The target was a PaaI family thioesterase from Nonomuraea.

Target sequence: MDPDQGTIEVAFEASDRFTNPVGVIQGGFLAAMLDDTLGPALVATLPAGQFAPTLDLHVQFLRPARPGRLVGRGRVVRRGRQVCFMSGELLGPDGEPVAVATATAHIQSIGP

Starting nanobody (the binder), numbered sequentially along the chain: QVKLQESGGGLVQPGGSLRLSCASSVPISSFDRMGWYRQAPGKQRELVAGIRSSGIIMYADSVKGRFTISRDDAKNTVFLQMNSLTTEDTAVYYCNALLLDRGTLNPYWGQGTQVTVSS

A model of the two together, with the target as the first chain:
Amino acid sequence: MDPDQGTIEVAFEASDRFTNPVGVIQGGFLAAMLDDTLGPALVATLPAGQFAPTLDLHVQFLRPARPGRLVGRGRVVRRGRQVCFMSGELLGPDGEPVAVATATAHIQSIGP
Amino acid sequence: QVKLQESGGGLVQPGGSLRLSCASSVPISSFDRMGWYRQAPGKQRELVAGIRSSGIIMYADSVKGRFTISRDDAKNTVFLQMNSLTTEDTAVYYCNALLLDRGTLNPYWGQGTQVTVSS
Repeated sequence: MDPDQGTIEVAFEASDRFTNPVGVIQGGFLAAMLDDTLGPALVATLPAGQFAPTLDLHVQFLRPARPGRLVGRGRVVRRGRQVCFMSGELLGPDGEPVAVATATAHIQSIGP
Repeated sequence: QVKLQESGGGLVQPGGSLRLSCASSVPISSFDRMGWYRQAPGKQRELVAGIRSSGIIMYADSVKGRFTISRDDAKNTVFLQMNSLTTEDTAVYYCNALLLDRGTLNPYWGQGTQVTVSS
């Protein structure tokens, strides 16, 4: 799948401060990274004066994630008039997916 | 209420550096996330860098290794150090912050600061 628009790739620097006692990154931080990936992908497709708060974020944690460089990839799957659907993945330092997500967001106006 | 004011933009030659600042009228520790977006004429607004209160930092792939985002809670300011600038970095840079208020993340935007990279 090679989407042309509404895609994003971002890098995260994850240190040991995000890990649990066994040395893996806690799932809540991985979910935040996915939210940080999907939100800006949508912002890039919206006209000035609009934003789209997330209504839901569904995350599946596939593998333990270790500290290092993680990469978030996201795309807008469908943008309707009021609701957007997004999907994404988070890659660990070895380049393998550690989590995937789907999300919906509600398009709103900030003002004139 | 929340006001964000950018500064530090200007004209610079390729290979040069600039440091952008975004001052907040409220403690920046109250924001879930702060960051920088940019928009060049005729293009969509794009993420440059973001920093969460938890310490999670992200960069767009196009600026990785050249730009550094940081925050100073005592000064209520977020910075963007921009090194090795190219003409592709020419844009208006906007500070953005997300504040959770009663279950809703509310965005706040600065007015933008122009960065122009040209010989």

All structures and outcomes here were computed by structure prediction, and none was measured.

The first candidate carried Arg52Ile, Ser54Tyr and Ile56Val in the binder's CDR2. Arg52 had formed salt bridges with the target's Asp35 and Asp36, Ser54 a backbone hydrogen bond to its Arg17, and Ile56 nonpolar contacts with its Phe12, Phe18, Phe29 and Met33. The combination was predicted to weaken binding greatly. No reliable complex emerged, perhaps because the acidic pair lost a positive partner while the side chain at 56 shrank.

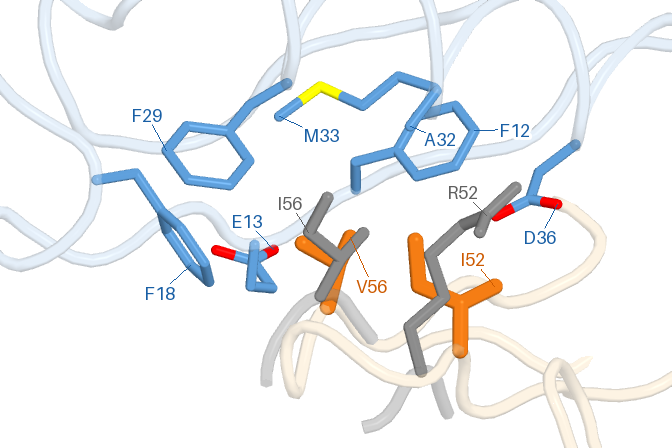
Ile56Val and Arg52Ile near the target's Phe12, Phe18 and Asp36, with old side chains gray, new ones orange and target residues blue. Here and below, any dashes link polar atoms that lie close in one sampled model; a bond that most other predictions lack is treated as absent in the text.

The next candidate tested Ile56Leu alone, at the position lying against that nonpolar patch. It was predicted to strengthen binding and became the working design. Leucine kept the target's Phe12, Phe18 and Met33 but gave up Phe29, while the binder's Asp61 gained contact with the target's Glu9. These contacts did not clearly explain the gain, though leucine, which branches farther from the backbone, may have fitted more comfortably.

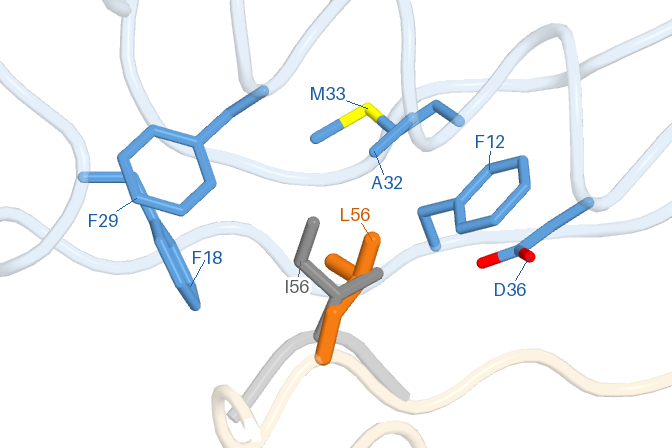
Ile56Leu among the target's Phe12, Phe18, Phe29 and Met33.

Arg33Glu in CDR1 was paired with Leu105Val in CDR3. Arg33 had been salt-bridged to the target's Asp35 and Asp36, whereas Leu105 only grazed its Phe51. Predicted binding weakened sharply. The binder could not be placed with confidence, plausibly because glutamate brought a negative charge up to the aspartates.

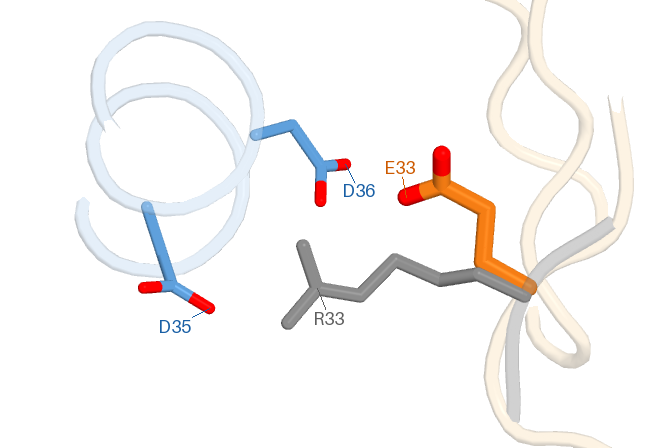
Arg33Glu, laid onto the earlier design's pose, beside the target's Asp35 and Asp36.

Gly55Ala, Leu56Ile and Leu105Ile came next. Gly55 had brushed the target's Arg17 and Phe18, Leu56 sat on the nonpolar patch, and Leu105 skimmed the target's Phe51. This candidate was predicted to bind much more weakly. Ile105 rested more firmly on Phe51, but Ile56 traded Met33 for Phe29, and the binder's Gln44 lost its hold on the target's Ala44. Undoing the leucine at 56 probably contributed, and alanine may have restricted the loop.

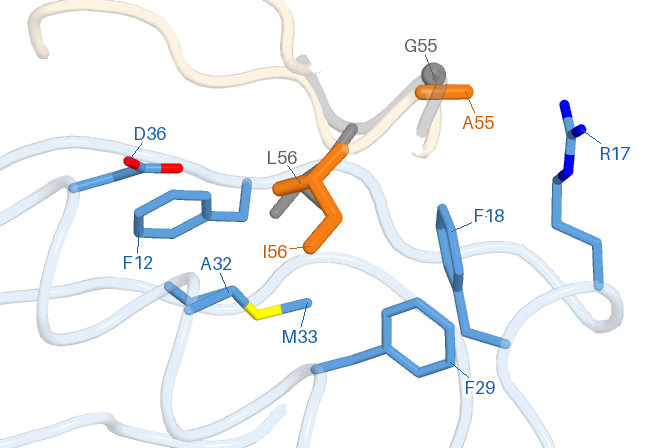
Leu56Ile and Gly55Ala near the target's Phe12, Arg17, Phe18 and Phe29.

Arg33Tyr and Pro107Gln replaced the CDR1 arginine that paired with the target's aspartates and a CDR3 proline resting on its Phe51 and Ile110. A large weakening of binding was predicted. There was no dependable pose to inspect, but a bulky neutral ring beside the acids and a polar amide on a nonpolar surface could each have been unfavorable.

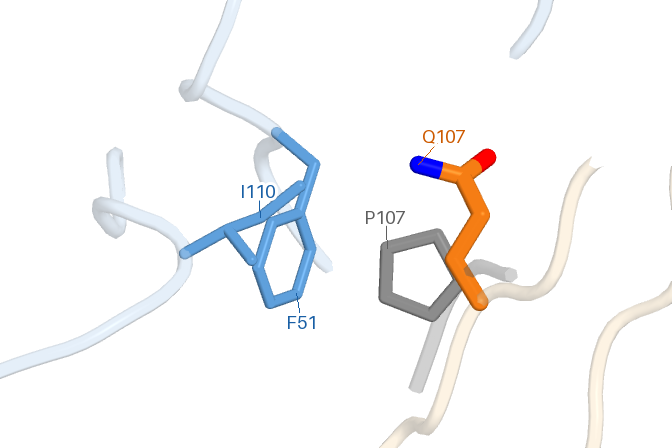
Pro107Gln beside the target's Phe51 and Ile110.

Another candidate combined Ile57Gly and Tyr59Glu in CDR2. Ile57 had made only light contact with the target's Ala11, Phe12 and Glu13, while Tyr59 was hydrogen-bonded to Ala11, backbone to backbone. The pair was predicted to weaken binding substantially. That bond survived, but the binder's Gln44 came away from the target's Ala44. Glycine may have loosened the segment running along the target's strand, although the local contacts did not show it.

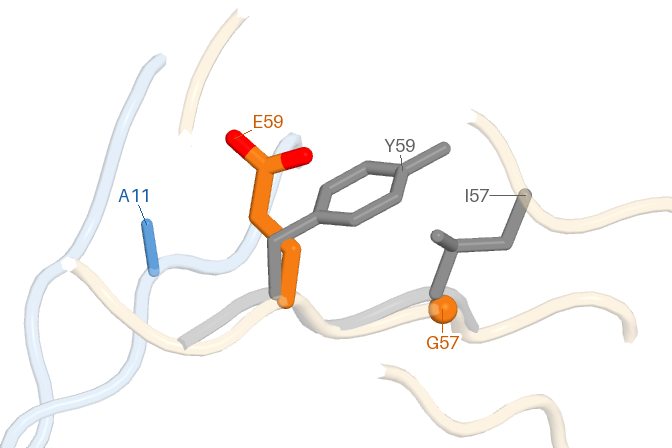
Tyr59Glu and Ile57Gly by the target's Ala11.

Arg52Lys was tried with Leu105Val. Besides its salt bridges, Arg52 had lain against the target's Ala32 and Asp36, and Leu105 was at the fringe of its Phe51. Binding was predicted to weaken. Lysine kept Asp36 but lost Asp35 and Ala32, Val105 stayed marginal, and the binder's Ile57 gained a backbone hydrogen bond with the target's Glu13. Arginine's broad guanidinium group probably spanned the aspartates better than lysine's amine.

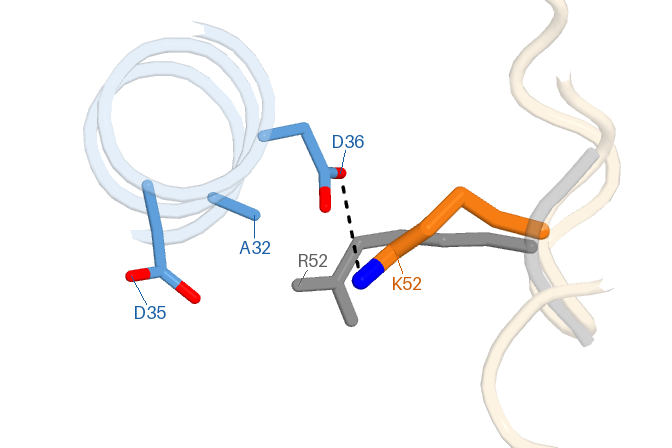
Arg52Lys with the target's Ala32, Asp35 and Asp36.

Met58Ile changed a single CDR2 residue that had rested on the target's Phe12 and Asp36. It was predicted to weaken binding greatly. Isoleucine kept those contacts and added the target's Val10, while the binder's Gln44 lost its hydrogen bond to the target's Ala44. A small shift of the whole binder was possible, but the contacts did not account for so large an effect.

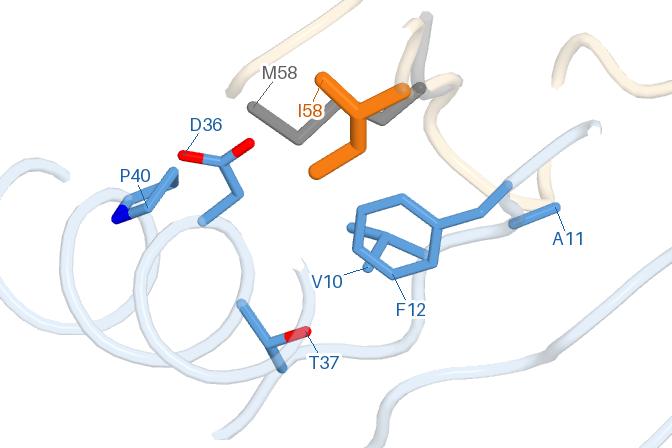
Met58Ile near the target's Val10, Phe12 and Asp36.

Arg52Lys, Leu56Phe and Ile57Val then altered the CDR2 residues that bridged the target's aspartates, covered its nonpolar patch and lightly touched its Ala11 to Glu13 stretch, respectively. The prediction was for much weaker binding. No trustworthy arrangement was found; a ring at 56 may have crowded the patch, compounding a poorer charge pairing by lysine.

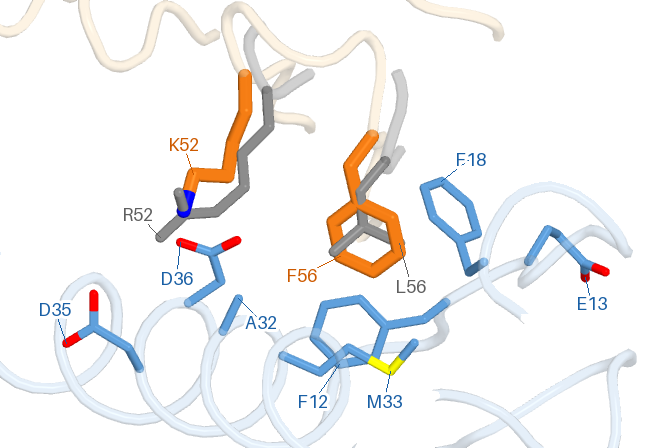
Leu56Phe and Arg52Lys near the target's Phe12, Phe18, Asp35 and Asp36.

Leu56Thr, Tyr59Lys and Leu105Val were tested together. Leu56 had contacted the target's Phe12, Phe18 and Met33, Tyr59 had bonded to the backbone of its Ala11, and Leu105 had skirted its Phe51. These mutations were predicted to weaken binding severely. The pose was too uncertain to read, though a small, polar threonine seemed a poor match for the greasy patch.

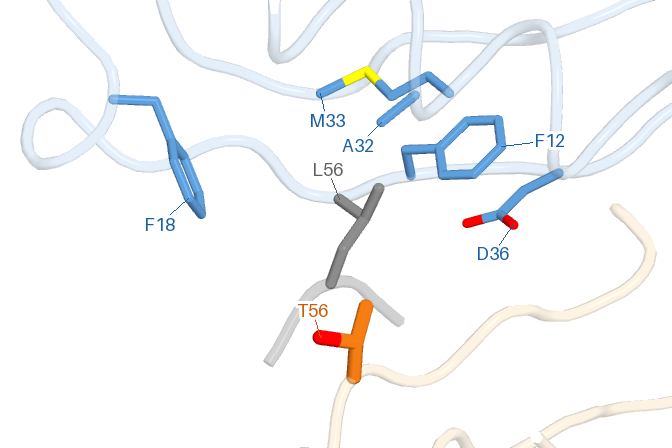
Leu56Thr facing the target's Phe12, Phe18 and Met33.

The following candidate carried Met58Phe and Asp101Leu. Met58 had lain on the target's Phe12 and Asp36, and Asp101 in CDR3 had no persistent contact. Binding was predicted to strengthen, and both mutations entered the working design. Phe58 retained methionine's partners and reached the target's Val10, as did the binder's framework Leu47, while Leu101 stayed clear of the target. The ring may have filled this space better, since merely reaching Val10 had not helped isoleucine, but neither mutation was tested alone.

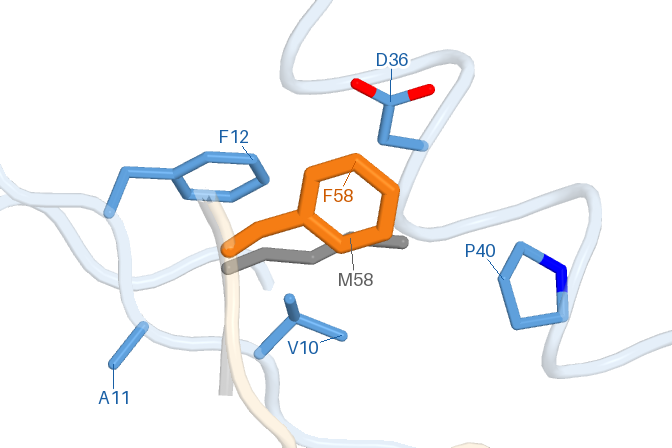
Met58Phe against the target's Val10, Phe12 and Asp36.

Ser54Tyr was combined with Leu100Arg and Leu105Glu in CDR3. By then Ser54 only brushed the target's Arg17, Phe18 and Phe29, Leu100 had no regular partner, and Leu105 grazed the target's Phe51. The set was predicted to strengthen binding and was carried forward whole. Tyr54 settled against Phe18 and Phe29, and the binder's Ile57 gained a backbone hydrogen bond with the target's Glu13. Arg52 kept its salt bridges but lost its other close contacts, Arg100 stayed off the interface, and Glu105 approached the like-charged target Asp35. The added aromatic contact was the likeliest benefit, though it was not isolated.

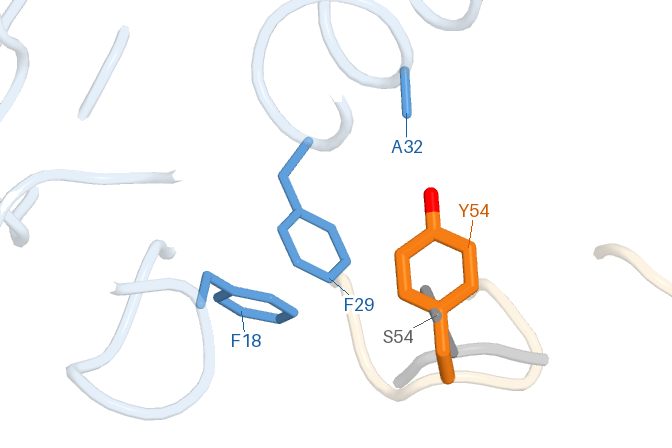
Ser54Tyr beside the target's Phe18, Phe29 and Ala32.

Arg52Gly, Tyr54Asn and Leu56Tyr replaced the arginine bridging the target's Asp35 and Asp36, the ring on its Phe18 and Phe29, and the neighboring leucine on the same patch. A steep weakening of binding was predicted. Gly52 made no lasting contact. Asn54 kept Phe29 and formed a backbone hydrogen bond to the target's Arg17, and Tyr56 hydrogen-bonded to its Ala32 and Asp36 but lost Met33. The new polar bonds apparently could not make up for the missing salt bridges and nonpolar cover.

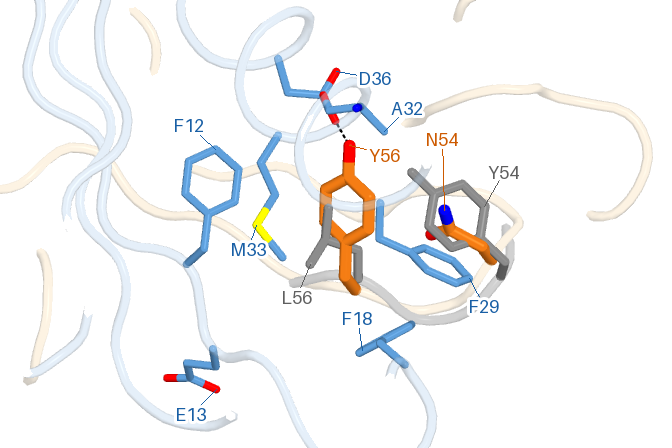
Leu56Tyr and Tyr54Asn near the target's Phe18, Phe29, Ala32 and Asp36.

Pro107Ala, on its own, trimmed the CDR3 residue lying on the target's Phe51 and Ile110. It was predicted to weaken binding. Alanine held on to Phe51 only, suggesting that the proline ring supplied useful nonpolar surface and perhaps steadied the loop.

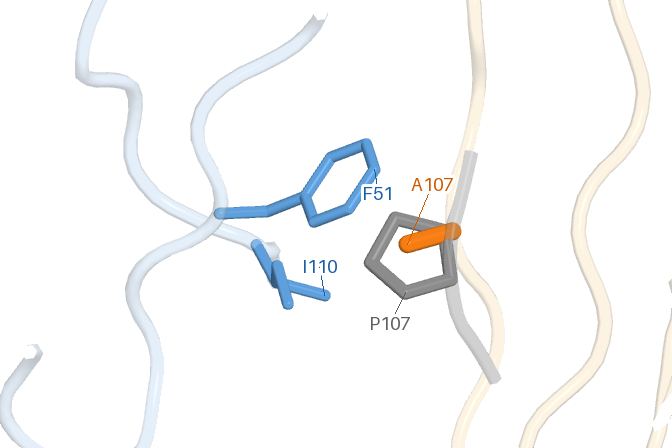
Pro107Ala next to the target's Phe51 and Ile110.

Leu56Ile returned alongside Phe58Pro. Leu56 had covered the target's Phe12, Phe18 and Met33, and Phe58 its Val10, Phe12 and Asp36. Predicted binding became far weaker. Both new residues kept those partners, but contacts from the binder's Leu47 to Val10 and Tyr54 to Phe18 disappeared, along with the Ile57 bond to the target's Glu13. Proline may have distorted the backbone that paired with the target's strand.

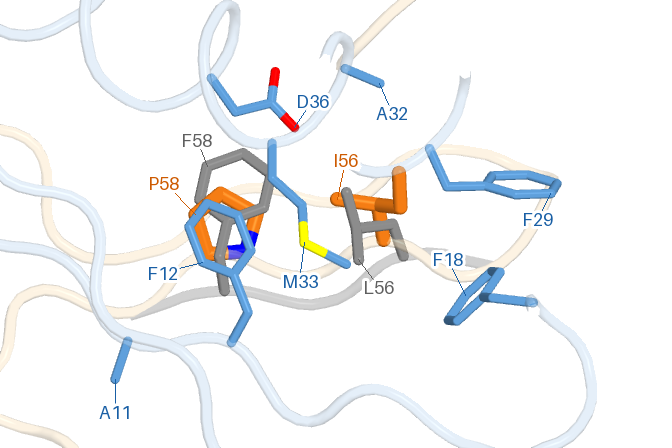
Leu56Ile and Phe58Pro near the target's Ala11, Phe12, Phe18 and Asp36.

In another candidate, Arg33Gly removed a side chain salt-bridged to the target's Asp36, and Gly55Leu added one where glycine had skimmed its Arg17 and Phe18. Together they were predicted to weaken binding. Gly33 had no stable contact and Leu55 leaned on Arg17, while the binder's Tyr54 left Phe18 and its Thr104 left the target's Pro53. Bulk at 55 may have displaced the neighboring tyrosine; the cost of losing the arginine could not be separated out.

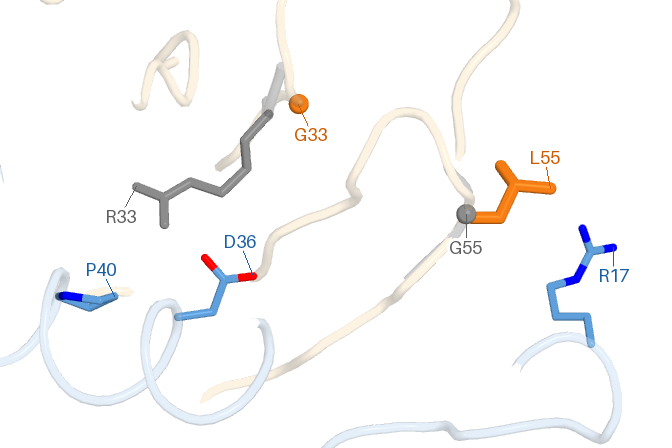
Gly55Leu and Arg33Gly with the target's Arg17 and Asp36.

Tyr54Trp, Leu56Val and Phe58Val resized the CDR2 side chains covering the target's nonpolar surface from Phe29 across to Val10. Weaker binding was predicted. Trp54 exchanged the target's Phe18 for Ala32, Val56 lost its Met33, and Val58 kept the old partners. The binder's Leu47 also lost Val10, and the Ile57 bond to the target's Glu13 broke. The valines probably covered less of the surface, without enough compensation from tryptophan.

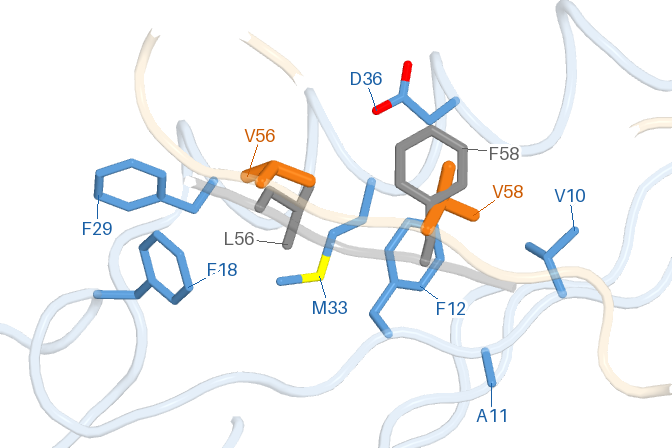
Leu56Val and Phe58Val over the target's Val10, Phe12, Phe18 and Met33.

Gly55Ala was next paired with Phe58Arg, changing the glycine near the target's Arg17 and Phe18 and the ring on its Val10, Phe12 and Asp36. This was predicted to weaken binding heavily. Ala55 remained peripheral. Arg58 formed a salt bridge and a hydrogen bond with Asp36, but both it and the binder's Leu47 were left without Val10. Burying a charge in a partly nonpolar site may have cost more than it returned, and alanine could also have contributed.

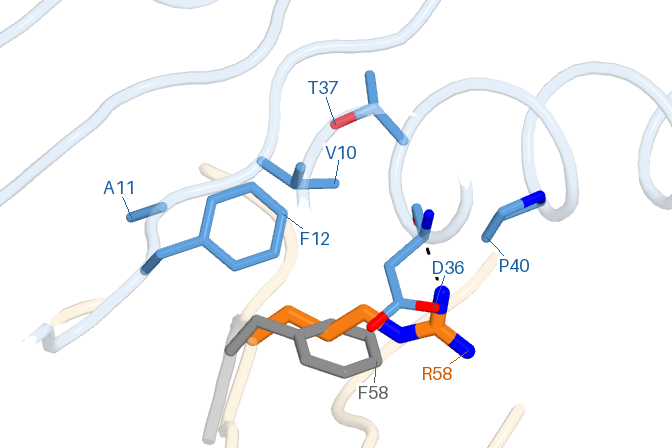
Phe58Arg near the target's Val10, Phe12 and Asp36.

Arg33Pro, Phe58Thr and Tyr59Glu were made together. Arg33 had paired with the target's Asp36, Phe58 had lain on its Val10, Phe12 and Asp36, and Tyr59 had bonded to the backbone of its Ala11. Binding was predicted to stay about the same, so the working design was retained. Pro33 only grazed Asp36, Thr58 kept Val10 and Phe12, and Glu59 preserved the backbone bond. The binder's Leu56 gained the target's Ala32, but its Leu47, Ile57 and Thr104 each lost contacts. The contacts did not explain this tolerance, which suggested that neither Arg33 nor a ring at 58 was indispensable.

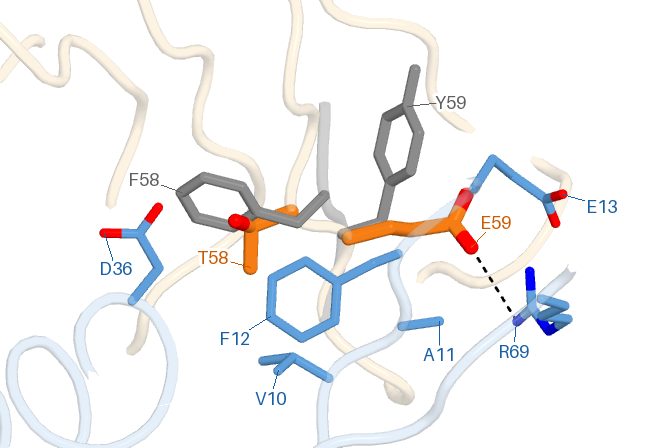
Phe58Thr and Tyr59Glu near the target's Val10, Ala11, Phe12 and Arg69.

The best design overall carried Ser54Tyr, Ile56Leu, Met58Phe, Leu100Arg, Asp101Leu and Leu105Glu. It was predicted to bind much more strongly than the starting nanobody, with a confidently modelled interface.

Final sequence: QVKLQESGGGLVQPGGSLRLSCASSVPISSFDRMGWYRQAPGKQRELVAGIRSYGLIFYADSVKGRFTISRDDAKNTVFLQMNSLTTEDTAVYYCNALLRLRGTENPYWGQGTQVTVSS

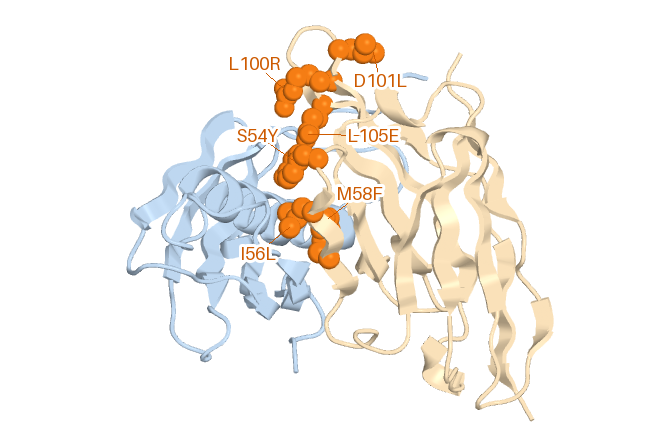
The final complex, with the target pale blue, the binder pale orange and side chains that differ from the start as orange spheres.

The predictions favored a binder whose CDR2 covered the target's nonpolar surface: tyrosine at 54 on Phe18 and Phe29, leucine at 56 on Phe12, Phe18 and Met33, and phenylalanine at 58 on Val10 and Phe12. Only the leucine's benefit was shown in isolation. They also favored arginine at 52 facing the target's Asp35 and Asp36, since every candidate replacing it lost ground, and proline at 107 on the target's Phe51 and Ile110. The binder's Arg33 added a salt bridge but was replaceable in one combination.

Backbone bonds from binder residues 57, 59 and 61 to the target's Glu13, Ala11 and Glu9 supported the modelled interface, as did the framework's Tyr37, Leu47 and Trp109 around the target's Pro40 and Val43. Changes to avoid on this evidence, though mostly tested in combination, were glutamate or tyrosine at 33, added bulk at 55, smaller, polar or aromatic residues at 56, glycine at 57, and isoleucine, proline or arginine at 58.